# Side-chain changes in a minibinder against a Vibrionaceae TetR family protein

The target is a bacterial regulatory protein of the TetR family from Vibrionaceae, or possibly one domain of it.

Target sequence: MAKITVEQREKNKKEFDLVVEEIFWERGWDAVTLNEVSKRSGKPKPTVQNYYPDRTHFGEALRGKIFPVVMSCLDLSSPSEFKISWETQLSTNRKFRMVVNLLVSNATSEQTNDMTVNGIIRLRHLLSEKWDSEKEAFDSLMWVLGLSVLRLAENRIK

Starting minibinder sequence: QLSSEEFLDFLKNSDADAILIYVAFSLNDDEFEEFLKKLRKRRKDGDDDDDGGELSPEDALDILREVFEDR

Structure prediction before any mutation:
């Protein structure tokens, strides 16, 4: 019986990751489920679950593909510009809202992988250096994330 | 995925802010810690009268290149 090689498993994973990303951009994070990936890929749920044991693995699959592309629209030049750009994108950019919803949904999960929490923690450190202020970086991130929870609760992603 | 050289080439036309965002979300833990360490060092070594501590895209890419070369 042939064993699956590391290369073959990685190829299979990349193919699944493309399906995950497609679902995400079409319908958002709430639609990224074992059932939907199984349906879209044509593979049985046990096969899909071997690659994605839980929802945090779906979030990891989106790492590096969706966050930078959408988040790069932010202005990091100052705490004020950061907040303004975040609020503007939150109100005008559906993809930004979808990515922020993924971020907020995964921030408090006990099974959270490194992607969501690490990315925000890393951004906090980078802004702390850029603005020469840990307090401004923390306060600004607290403000934009709090705003995001409120705005997403008021206006469901469409 | 992209090699280090392909990643740097992809970022070459990005502004510094976009590069920082890619660094936050795309590097592994060791690479990020080295990036942050080198960023801190450059800001300390550049404590001459720079104009508001700007990080140019070229500086950000140079740091990132150094991170990949040191592995």
């Amino acid at each position: 019986m042939a064993k699956i090689t590391v290369e073959q498993r990685e190829k299979n994973k990349k193919e699944f990751d493309l399906v995950v990303e497609e679902i995400f951009w079409e319908r958002g994070w709430d639609a990224v489920t074992l059932n939907e990936v199984s349906k879209r890929s044509g593979k049985p749920k046990p096969t899909v679950q071997n690659y994605y044991p839980d929802r945090t693995h779906f979030g990891e699959a989106l790492r590096g593909k969706i966050f930078p592309v959408v988040m790069s629209c932010l202005d990091l030049s100052s705490p004020s510009e950061f907040k303004i750009s975040w609020e503007t994108q939150l109100s005008t950019n559906r993809k930004f809202r979808m990515v922020v919803n993924l971020l907020v949904s995964n921030a408090t999960s006990e099974q959270t992988n490194d992607m969501t929490v690490n990315g925000i923690i890393r951004l906090r450190h980078l802004l702390s250096e850029k603005w020469d202020s840990e307090k401004e970086a923390f306060d600004s991130l607290m403000w934009v994330l709090g705003l995001s929870v409120l705005r997403l609760a008021e206006n469901r992603i469409k | 995925q992209l090699s280090s050289e392909e990643f740097l080439d992809f970022l070459k036309n990005s502004d510094a802010d976009a590069i920082l965002i890619y660094v936050a979300f795309s590097l592994n833990d060791d690479e990020f810690e080295e990036f942050l360490k080198k960023l801190r060092k450059r800001r300390k070594d550049g404590d001459d009268d720079d104009d508001g501590g700007e990080l140019s895209p070229e500086d950000a890419l140079d740091i990132l290149r150094e991170v990949f070369e040191d592995r």

All structures and binding outcomes described here are computed predictions, and none is a measurement.

Variant 1. The starting binder is the first template, the design on which changes are made and against which they are judged. It receives F to L at position 32, L to F at position 39 and R to K at position 43. Binder F32 rests on target R122 and L126, while binder L39 and R43 contact target E129. Predicted binding is much weaker, and the changes are dropped. The new F39 adds target K130 and the new K43 forms a salt bridge with target E129, but L32 no longer reaches target L126. Losing this aromatic cover may contribute, although the effects are not separated.

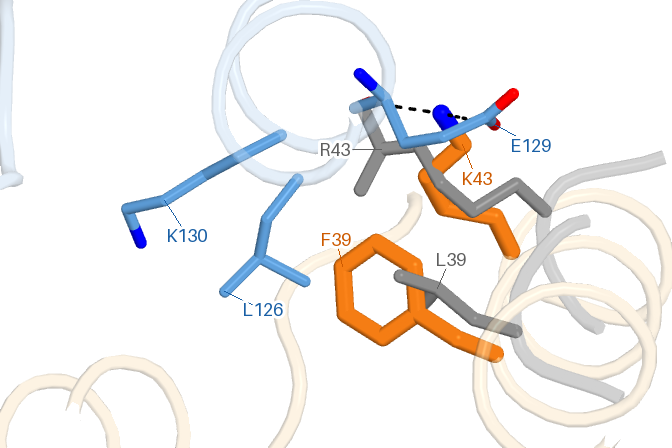
R to K at position 43 and L to F at position 39 near target L126, E129 and K130, with old side chains gray, new ones orange and target residues blue. These views use one predicted model apiece and draw its polar contacts as dashes; the text follows the consensus of the predictions, so the two can differ.

Variant 2. The changes are L to V at position 20 and R to K at position 43. Binder L20 touches target L126, and binder R43 lies against target E129 and hydrogen-bonds to its backbone. The variant scores below the template. Valine contacts target L76 as well as L126, while lysine keeps the hydrogen bond and trades the packing for a salt bridge. Valine's lower helix propensity or the loss of arginine's broad guanidinium group could be responsible.

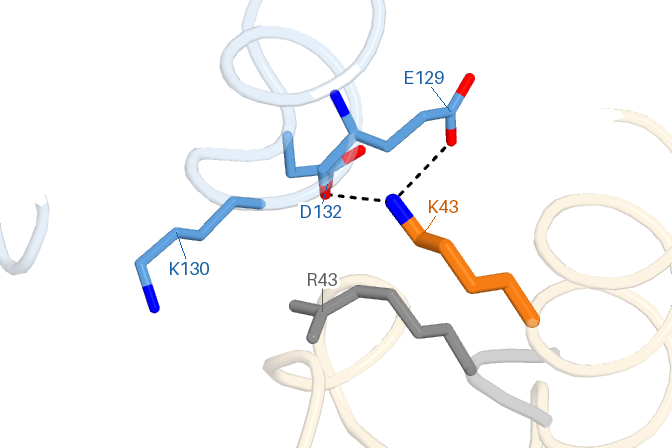
R to K at position 43, with target E129, K130 and D132.

Variant 3. S to Q at position 14 is paired with L to Y at position 39. Binder S14 sits in a loop without lasting target contact, and L39, in helix 3, touches target E129. The modelled interface improves, and this variant becomes the template. Tyrosine spans target L126 and E129, binder I21 gains target L123, and Q14 makes no stable contact. The larger ring plausibly extends the nonpolar packing, but a contribution from glutamine cannot be excluded.

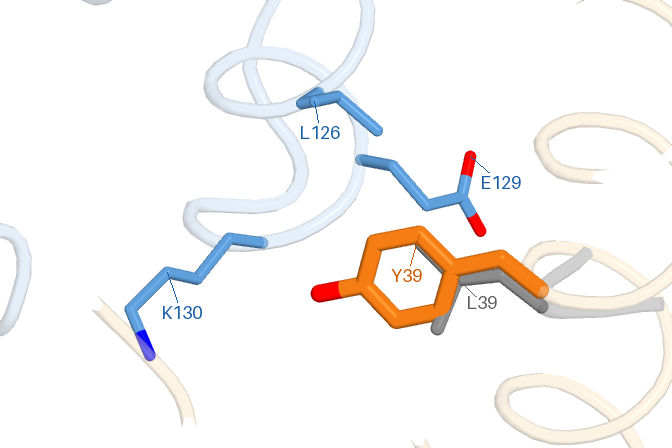
L to Y at position 39, with target L126, E129 and K130.

Variant 4. This variant combines Y to I at position 39, A to L at position 60 and D to E at position 70. Binder Y39 covers target L126 and E129, whereas the other two residues, in helix 4, have no persistent target contact. The set is predicted to be neutral and is not retained. Isoleucine keeps only target E129. Either the tyrosine's contact with target L126 is dispensable or the helix 4 changes offset its loss.

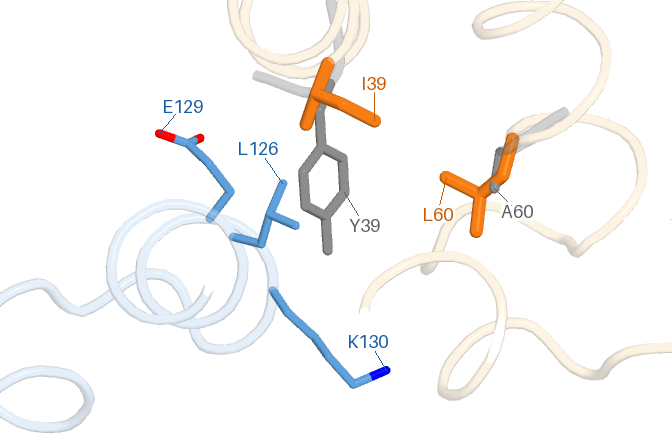
Y to I at position 39 and A to L at position 60, with target L126, E129 and K130.

Variant 5. L to A at position 27 accompanies R to K at position 40. The backbone of binder loop residue L27 hydrogen-bonds to target R122, and binder R40 lies against target E129 in a salt bridge. The modelled interaction gets weaker. Alanine preserves the backbone bond, but lysine touches target E129 without the bridge. Binder F32 gains target H125, while binder I21, L36 and Y39 lose target L123, H125 and L126, respectively. The missing charge pair and looser packing are both possible causes.

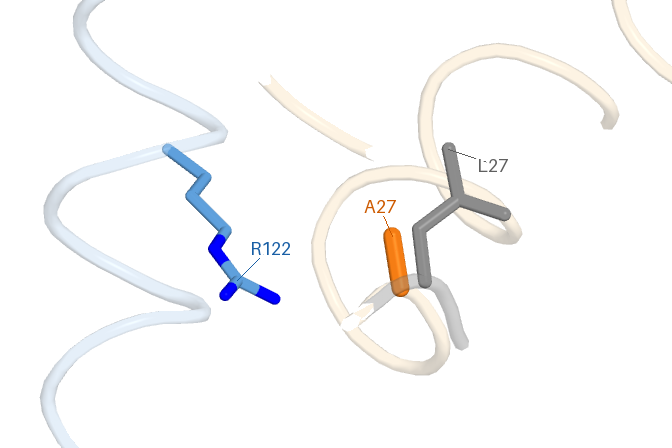
L to A at position 27, with target R122.

Variant 6. The template receives D to L at position 17 and R to Y at position 40. Binder D17, in helix 2, hydrogen-bonds to the backbone of target L76 and pairs with target K130, though it lies near the like charge of target D75. Binder R40 pairs with target E129. The modelled interface deteriorates sharply. The binder shifts, with leucine against target E129 and K130, tyrosine hydrogen-bonded to target E129, and binder I21 parted from target M71, S72 and L123. The two lost salt bridges probably help to hold the original pose.

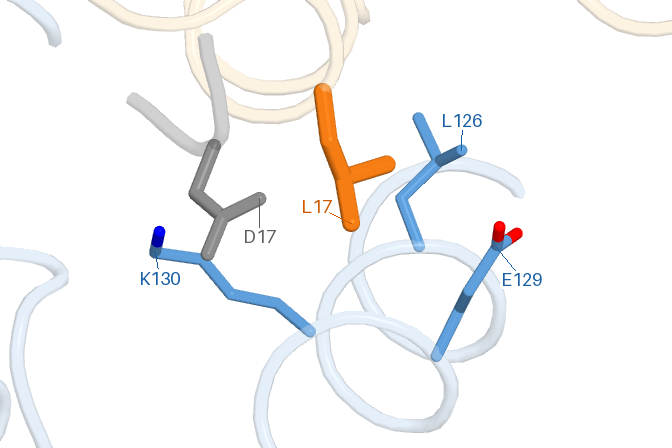
D to L at position 17, with the old binder laid onto the variant's pose beside target L126, E129 and K130.

Variant 7. Three changes come together: D to L at position 17, I to M at position 21 and R to I at position 43. Binder D17 engages target L76 and K130, binder I21 sits among target P68, M71, S72, L76 and L123, and binder R43 bonds to target E129. The variant scores far below the template. Its placement on the target is too uncertain for contacts to be assigned. Removing two charged hydrogen-bonding residues is a plausible cause, and methionine may also fit less well.

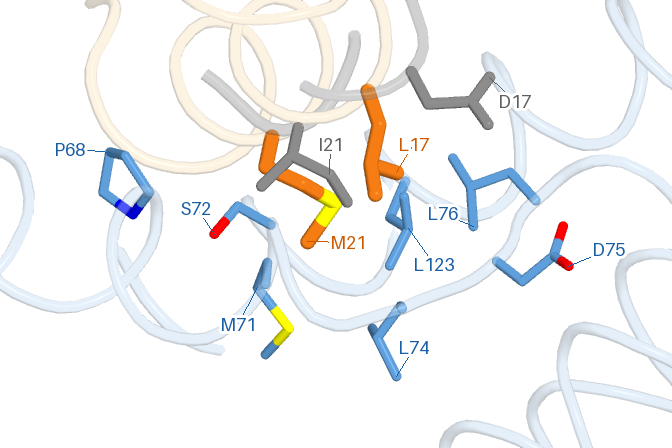
I to M at position 21 and D to L at position 17, with target P68, M71, S72, D75, L76 and L123.

Variant 8. L to F at position 27 is combined with F to Y at position 32. Binder L27 bonds to target R122 through its backbone, and binder F32 lies across target R122 and L126. The pair is predicted to be strongly deleterious. Both new residues keep those contacts, yet binder I21, F35 and R40 lose their packing against target L123, L126 and E129, respectively. The added bulk may disturb the fit of neighboring side chains.

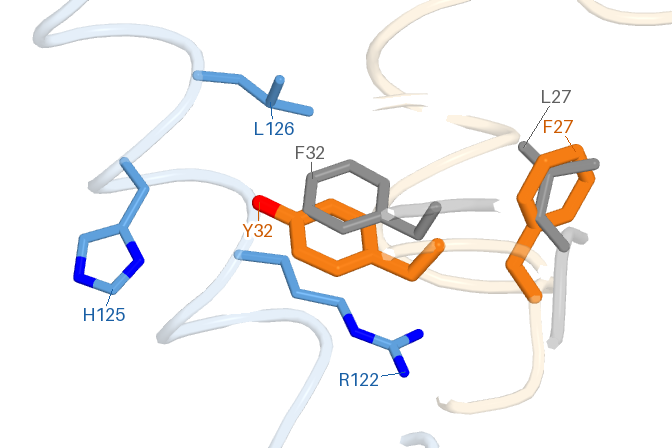
F to Y at position 32 and L to F at position 27, with target R122, H125 and L126.

Variant 9. Helix 2 takes L to F at position 20, I to V at position 21 and A to L at position 24. Binder L20 touches target L126, binder I21 occupies the patch around target M71 and L76, and binder A24 meets target R122 and L123. Predicted binding is far weaker. No reliable pose emerges, so contacts cannot explain the result. One possibility is that leucine and phenylalanine overfill a closely fitted helix face.

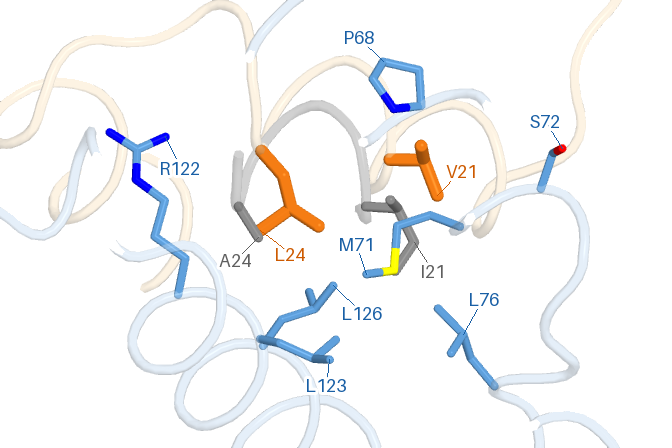
I to V at position 21 and A to L at position 24, with target P68, M71, L76, R122, L123 and L126.

Variant 10. The changes are L to F at position 27, E to D at position 34 and E to A at position 58. Of the original residues, only L27 consistently contacts the target, through its backbone bond to target R122. The modelled interface deteriorates. That bond persists, and binder I21 loses target S72. The contacts explain little here, although aspartate may suit helix 3 less well than glutamate.

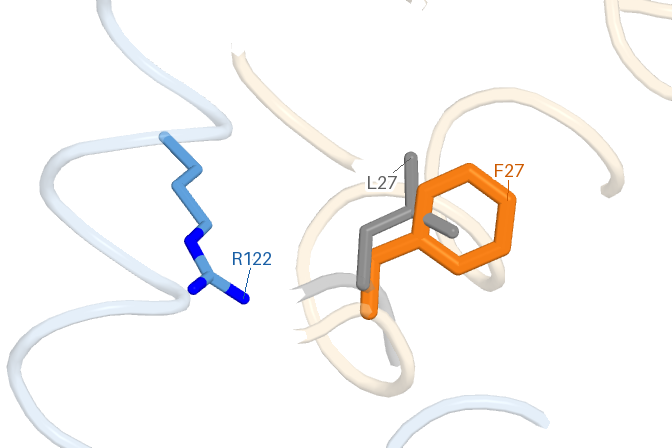
L to F at position 27, with target R122.

Variant 11. F to Q at position 7 and F to L at position 10, both in helix 1, are joined by D to K at position 47 in helix 3. None of the three original residues holds a stable target contact. Predicted binding is stronger, and this variant becomes the template. Leucine settles against target P68 and M71, and lysine forms a salt bridge with target D132. Binder L11, Q14 and A18 also reach target M71, although binder R43 loses its salt bridge to target E129. Better burial of the methionine and the new charge pair may both help.

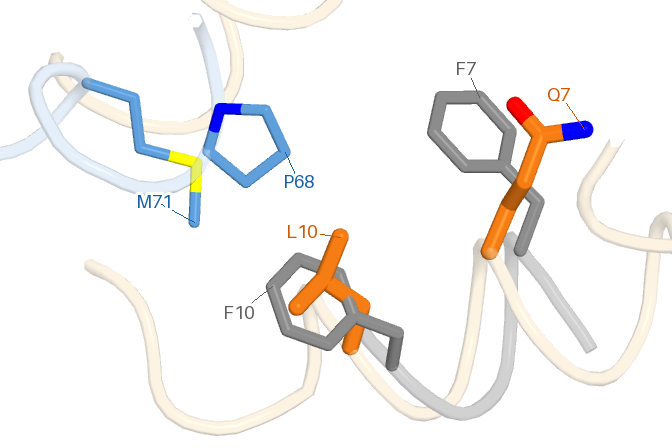
F to L at position 10 and F to Q at position 7, with target P68 and M71.

Variant 12. The new template receives S to M at position 26, L to F at position 36 and D to E at position 45. The backbone of binder S26 bonds to target R63, binder L36 touches target H125, and binder D45 has no regular target partner. The variant scores about level with the template and is set aside. Methionine adds packing against target R63 and G64, and phenylalanine extends to target L126 and E129. A wider contact area thus need not strengthen predicted binding.

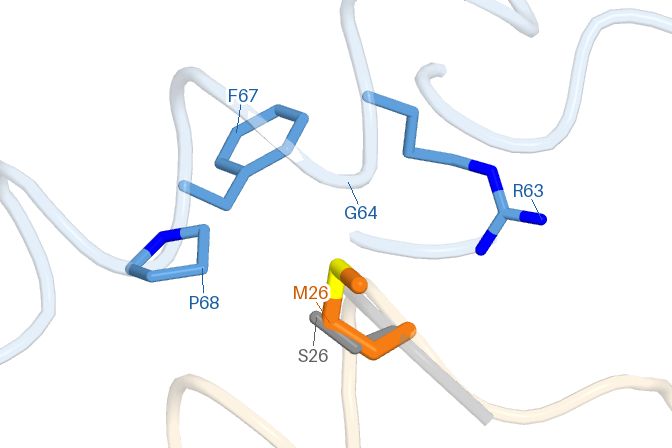
S to M at position 26, with target R63, G64, F67 and P68.

Variant 13. S to M at position 26 is now paired with L to F at position 27. Both original residues bond to target R63 through their backbones, and L27 also bonds to target R122. The modelled interaction is essentially unchanged, so the template stays. Methionine again meets target R63 and G64, while phenylalanine keeps only the bond to target R122. Phenylalanine at position 27 is tolerated here, which suggests that the losses in variants 8 and 10 depend on the accompanying changes or the earlier template.

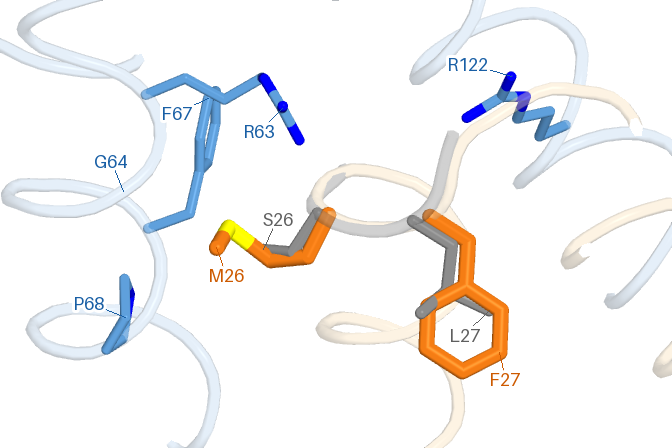
S to M at position 26 and L to F at position 27, with target R63, G64, F67, P68 and R122.

Variant 14. This variant carries F to Y at position 32 and R to E at position 43. Binder F32 covers target R122 and L126, and binder R43 hydrogen-bonds to the backbones of target E129 and K130. The modelled interaction gets weaker. Tyrosine adds a bond to the backbone of target R122, but glutamate makes no lasting contact, and binder K47 loses its bridge to target D132. A likely factor is that glutamate cannot donate hydrogen bonds to backbone carbonyls and brings negative charge to an acidic region.

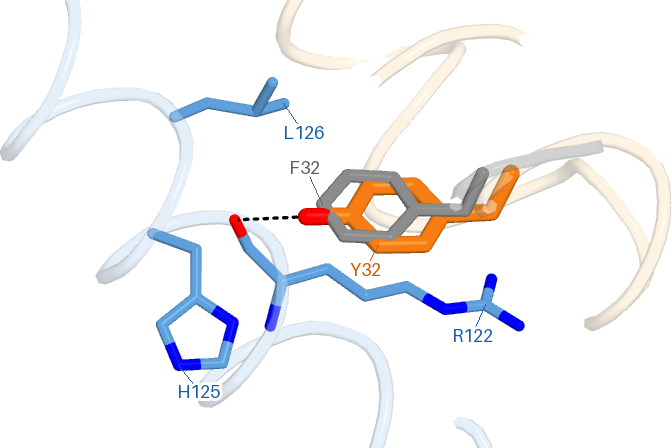
F to Y at position 32, with target R122, H125 and L126.

Variant 15. The changes are N to T at position 28, L to F at position 36 and R to H at position 71. Binder N28 only grazes target R63 and R122, binder L36 touches target H125, and the terminal R71 has no stable target contact. The combination is predicted to be neutral and is not kept. Threonine's backbone bonds to target R122, and phenylalanine gains target L126 as binder F35 loses it. Packing may simply be redistributed between neighbors.

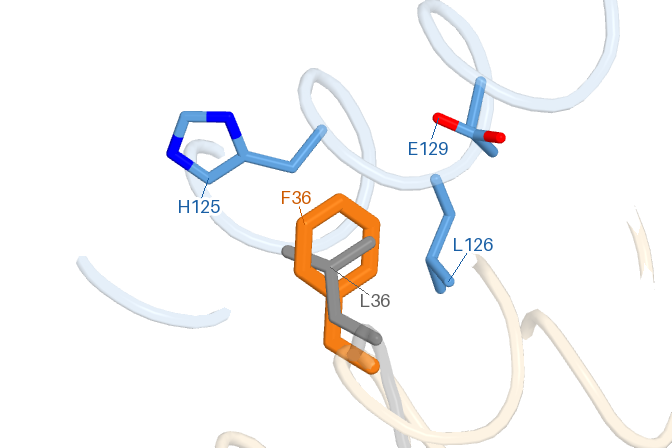
L to F at position 36, with target H125, L126 and E129.

Variant 16. Only S to M at position 26 and L to F at position 36 are introduced, replacing residues that contact target R63 and H125, respectively. Predicted binding is about the same, and the template is retained. Methionine reaches target R63, G64 and F67, and phenylalanine covers target H125, L126 and E129. Binder L27 loses its bond to target R63 and binder R43 its packing against target E129, so gains and losses may cancel.

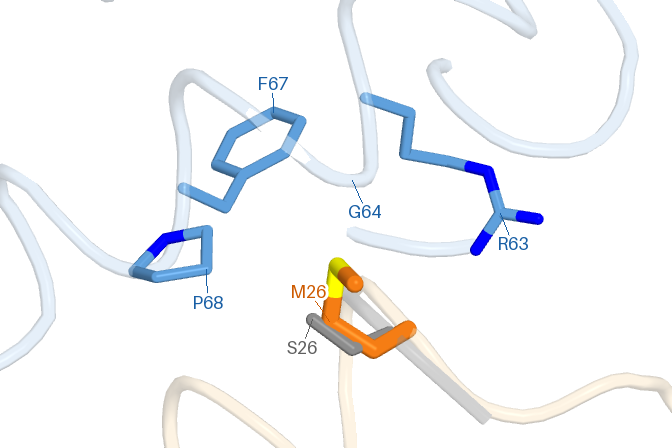
S to M at position 26, beside target R63, G64, F67 and P68.

Variant 17. F to V at position 25 is combined with Y to F at position 39 and R to L at position 40. Binder F25 fits against target F67, L103 and G119, binder Y39 covers target L126 and E129, and binder R40 pairs with target E129. The variant scores far below the template. Valine reaches only target F67 and leucine cannot form the salt bridge, whereas F39 retains the tyrosine's contacts. This points to positions 25 and 40 without distinguishing between them.

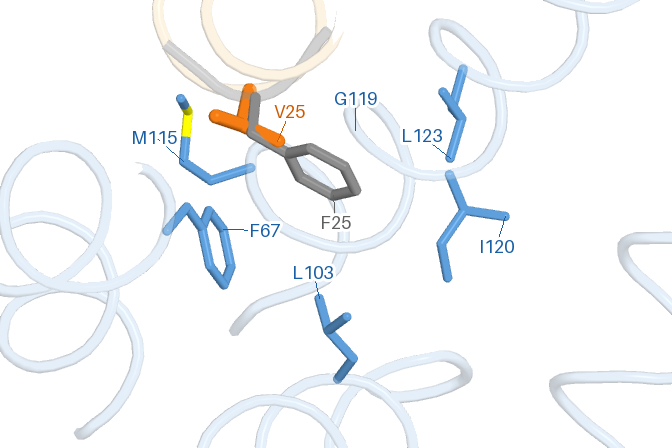
F to V at position 25, with target F67, L103, M115, G119, I120 and L123.

The best design overall is variant 11, which has a confidently modelled interface and much stronger predicted binding than the start. It carries F to Q at position 7, F to L at position 10, S to Q at position 14, L to Y at position 39 and D to K at position 47.

Final sequence: QLSSEEQLDLLKNQDADAILIYVAFSLNDDEFEEFLKKYRKRRKDGKDDDDGGELSPEDALDILREVFEDR

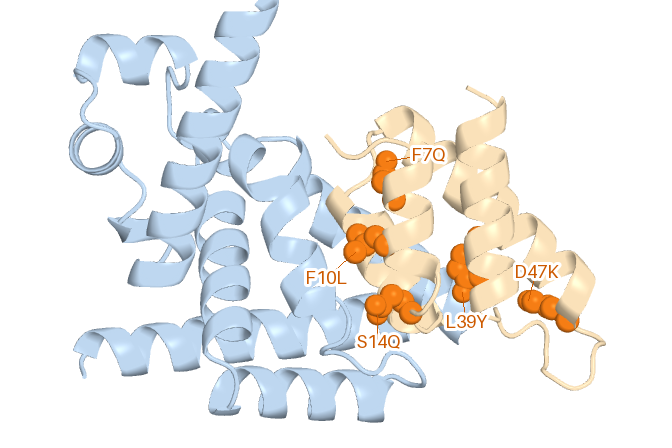
The final complex, with the target pale blue, the binder pale orange and side chains that differ from the start as orange spheres.

The predictions favor a binder with a closely fitted nonpolar face bordered by complementary charges. Binder L10, L11, A18, I21 and Y22 surround target M71, and a large aromatic residue at position 25 reaches target F67, L103 and G119. A small alanine at position 24 sits against target R122 and L123, while binder L20, F32, F35 and Y39 cover target L126. At the border, the favored design has acidic residues at positions 17 and 29 for target K130 and R122, arginines at 40 and 43 for target E129 and the adjoining backbone, and lysine at 47 for target D132.

Because every variant contains several changes, preferences at single positions remain inferences. The predictions disfavor variants that replace binder D17, R40, R43 or F32, even conservatively in the last three cases, as well as those that shrink F25 or reshape positions 20, 21 and 24. Larger side chains at positions 26 and 36 are tolerated but bring no predicted gain.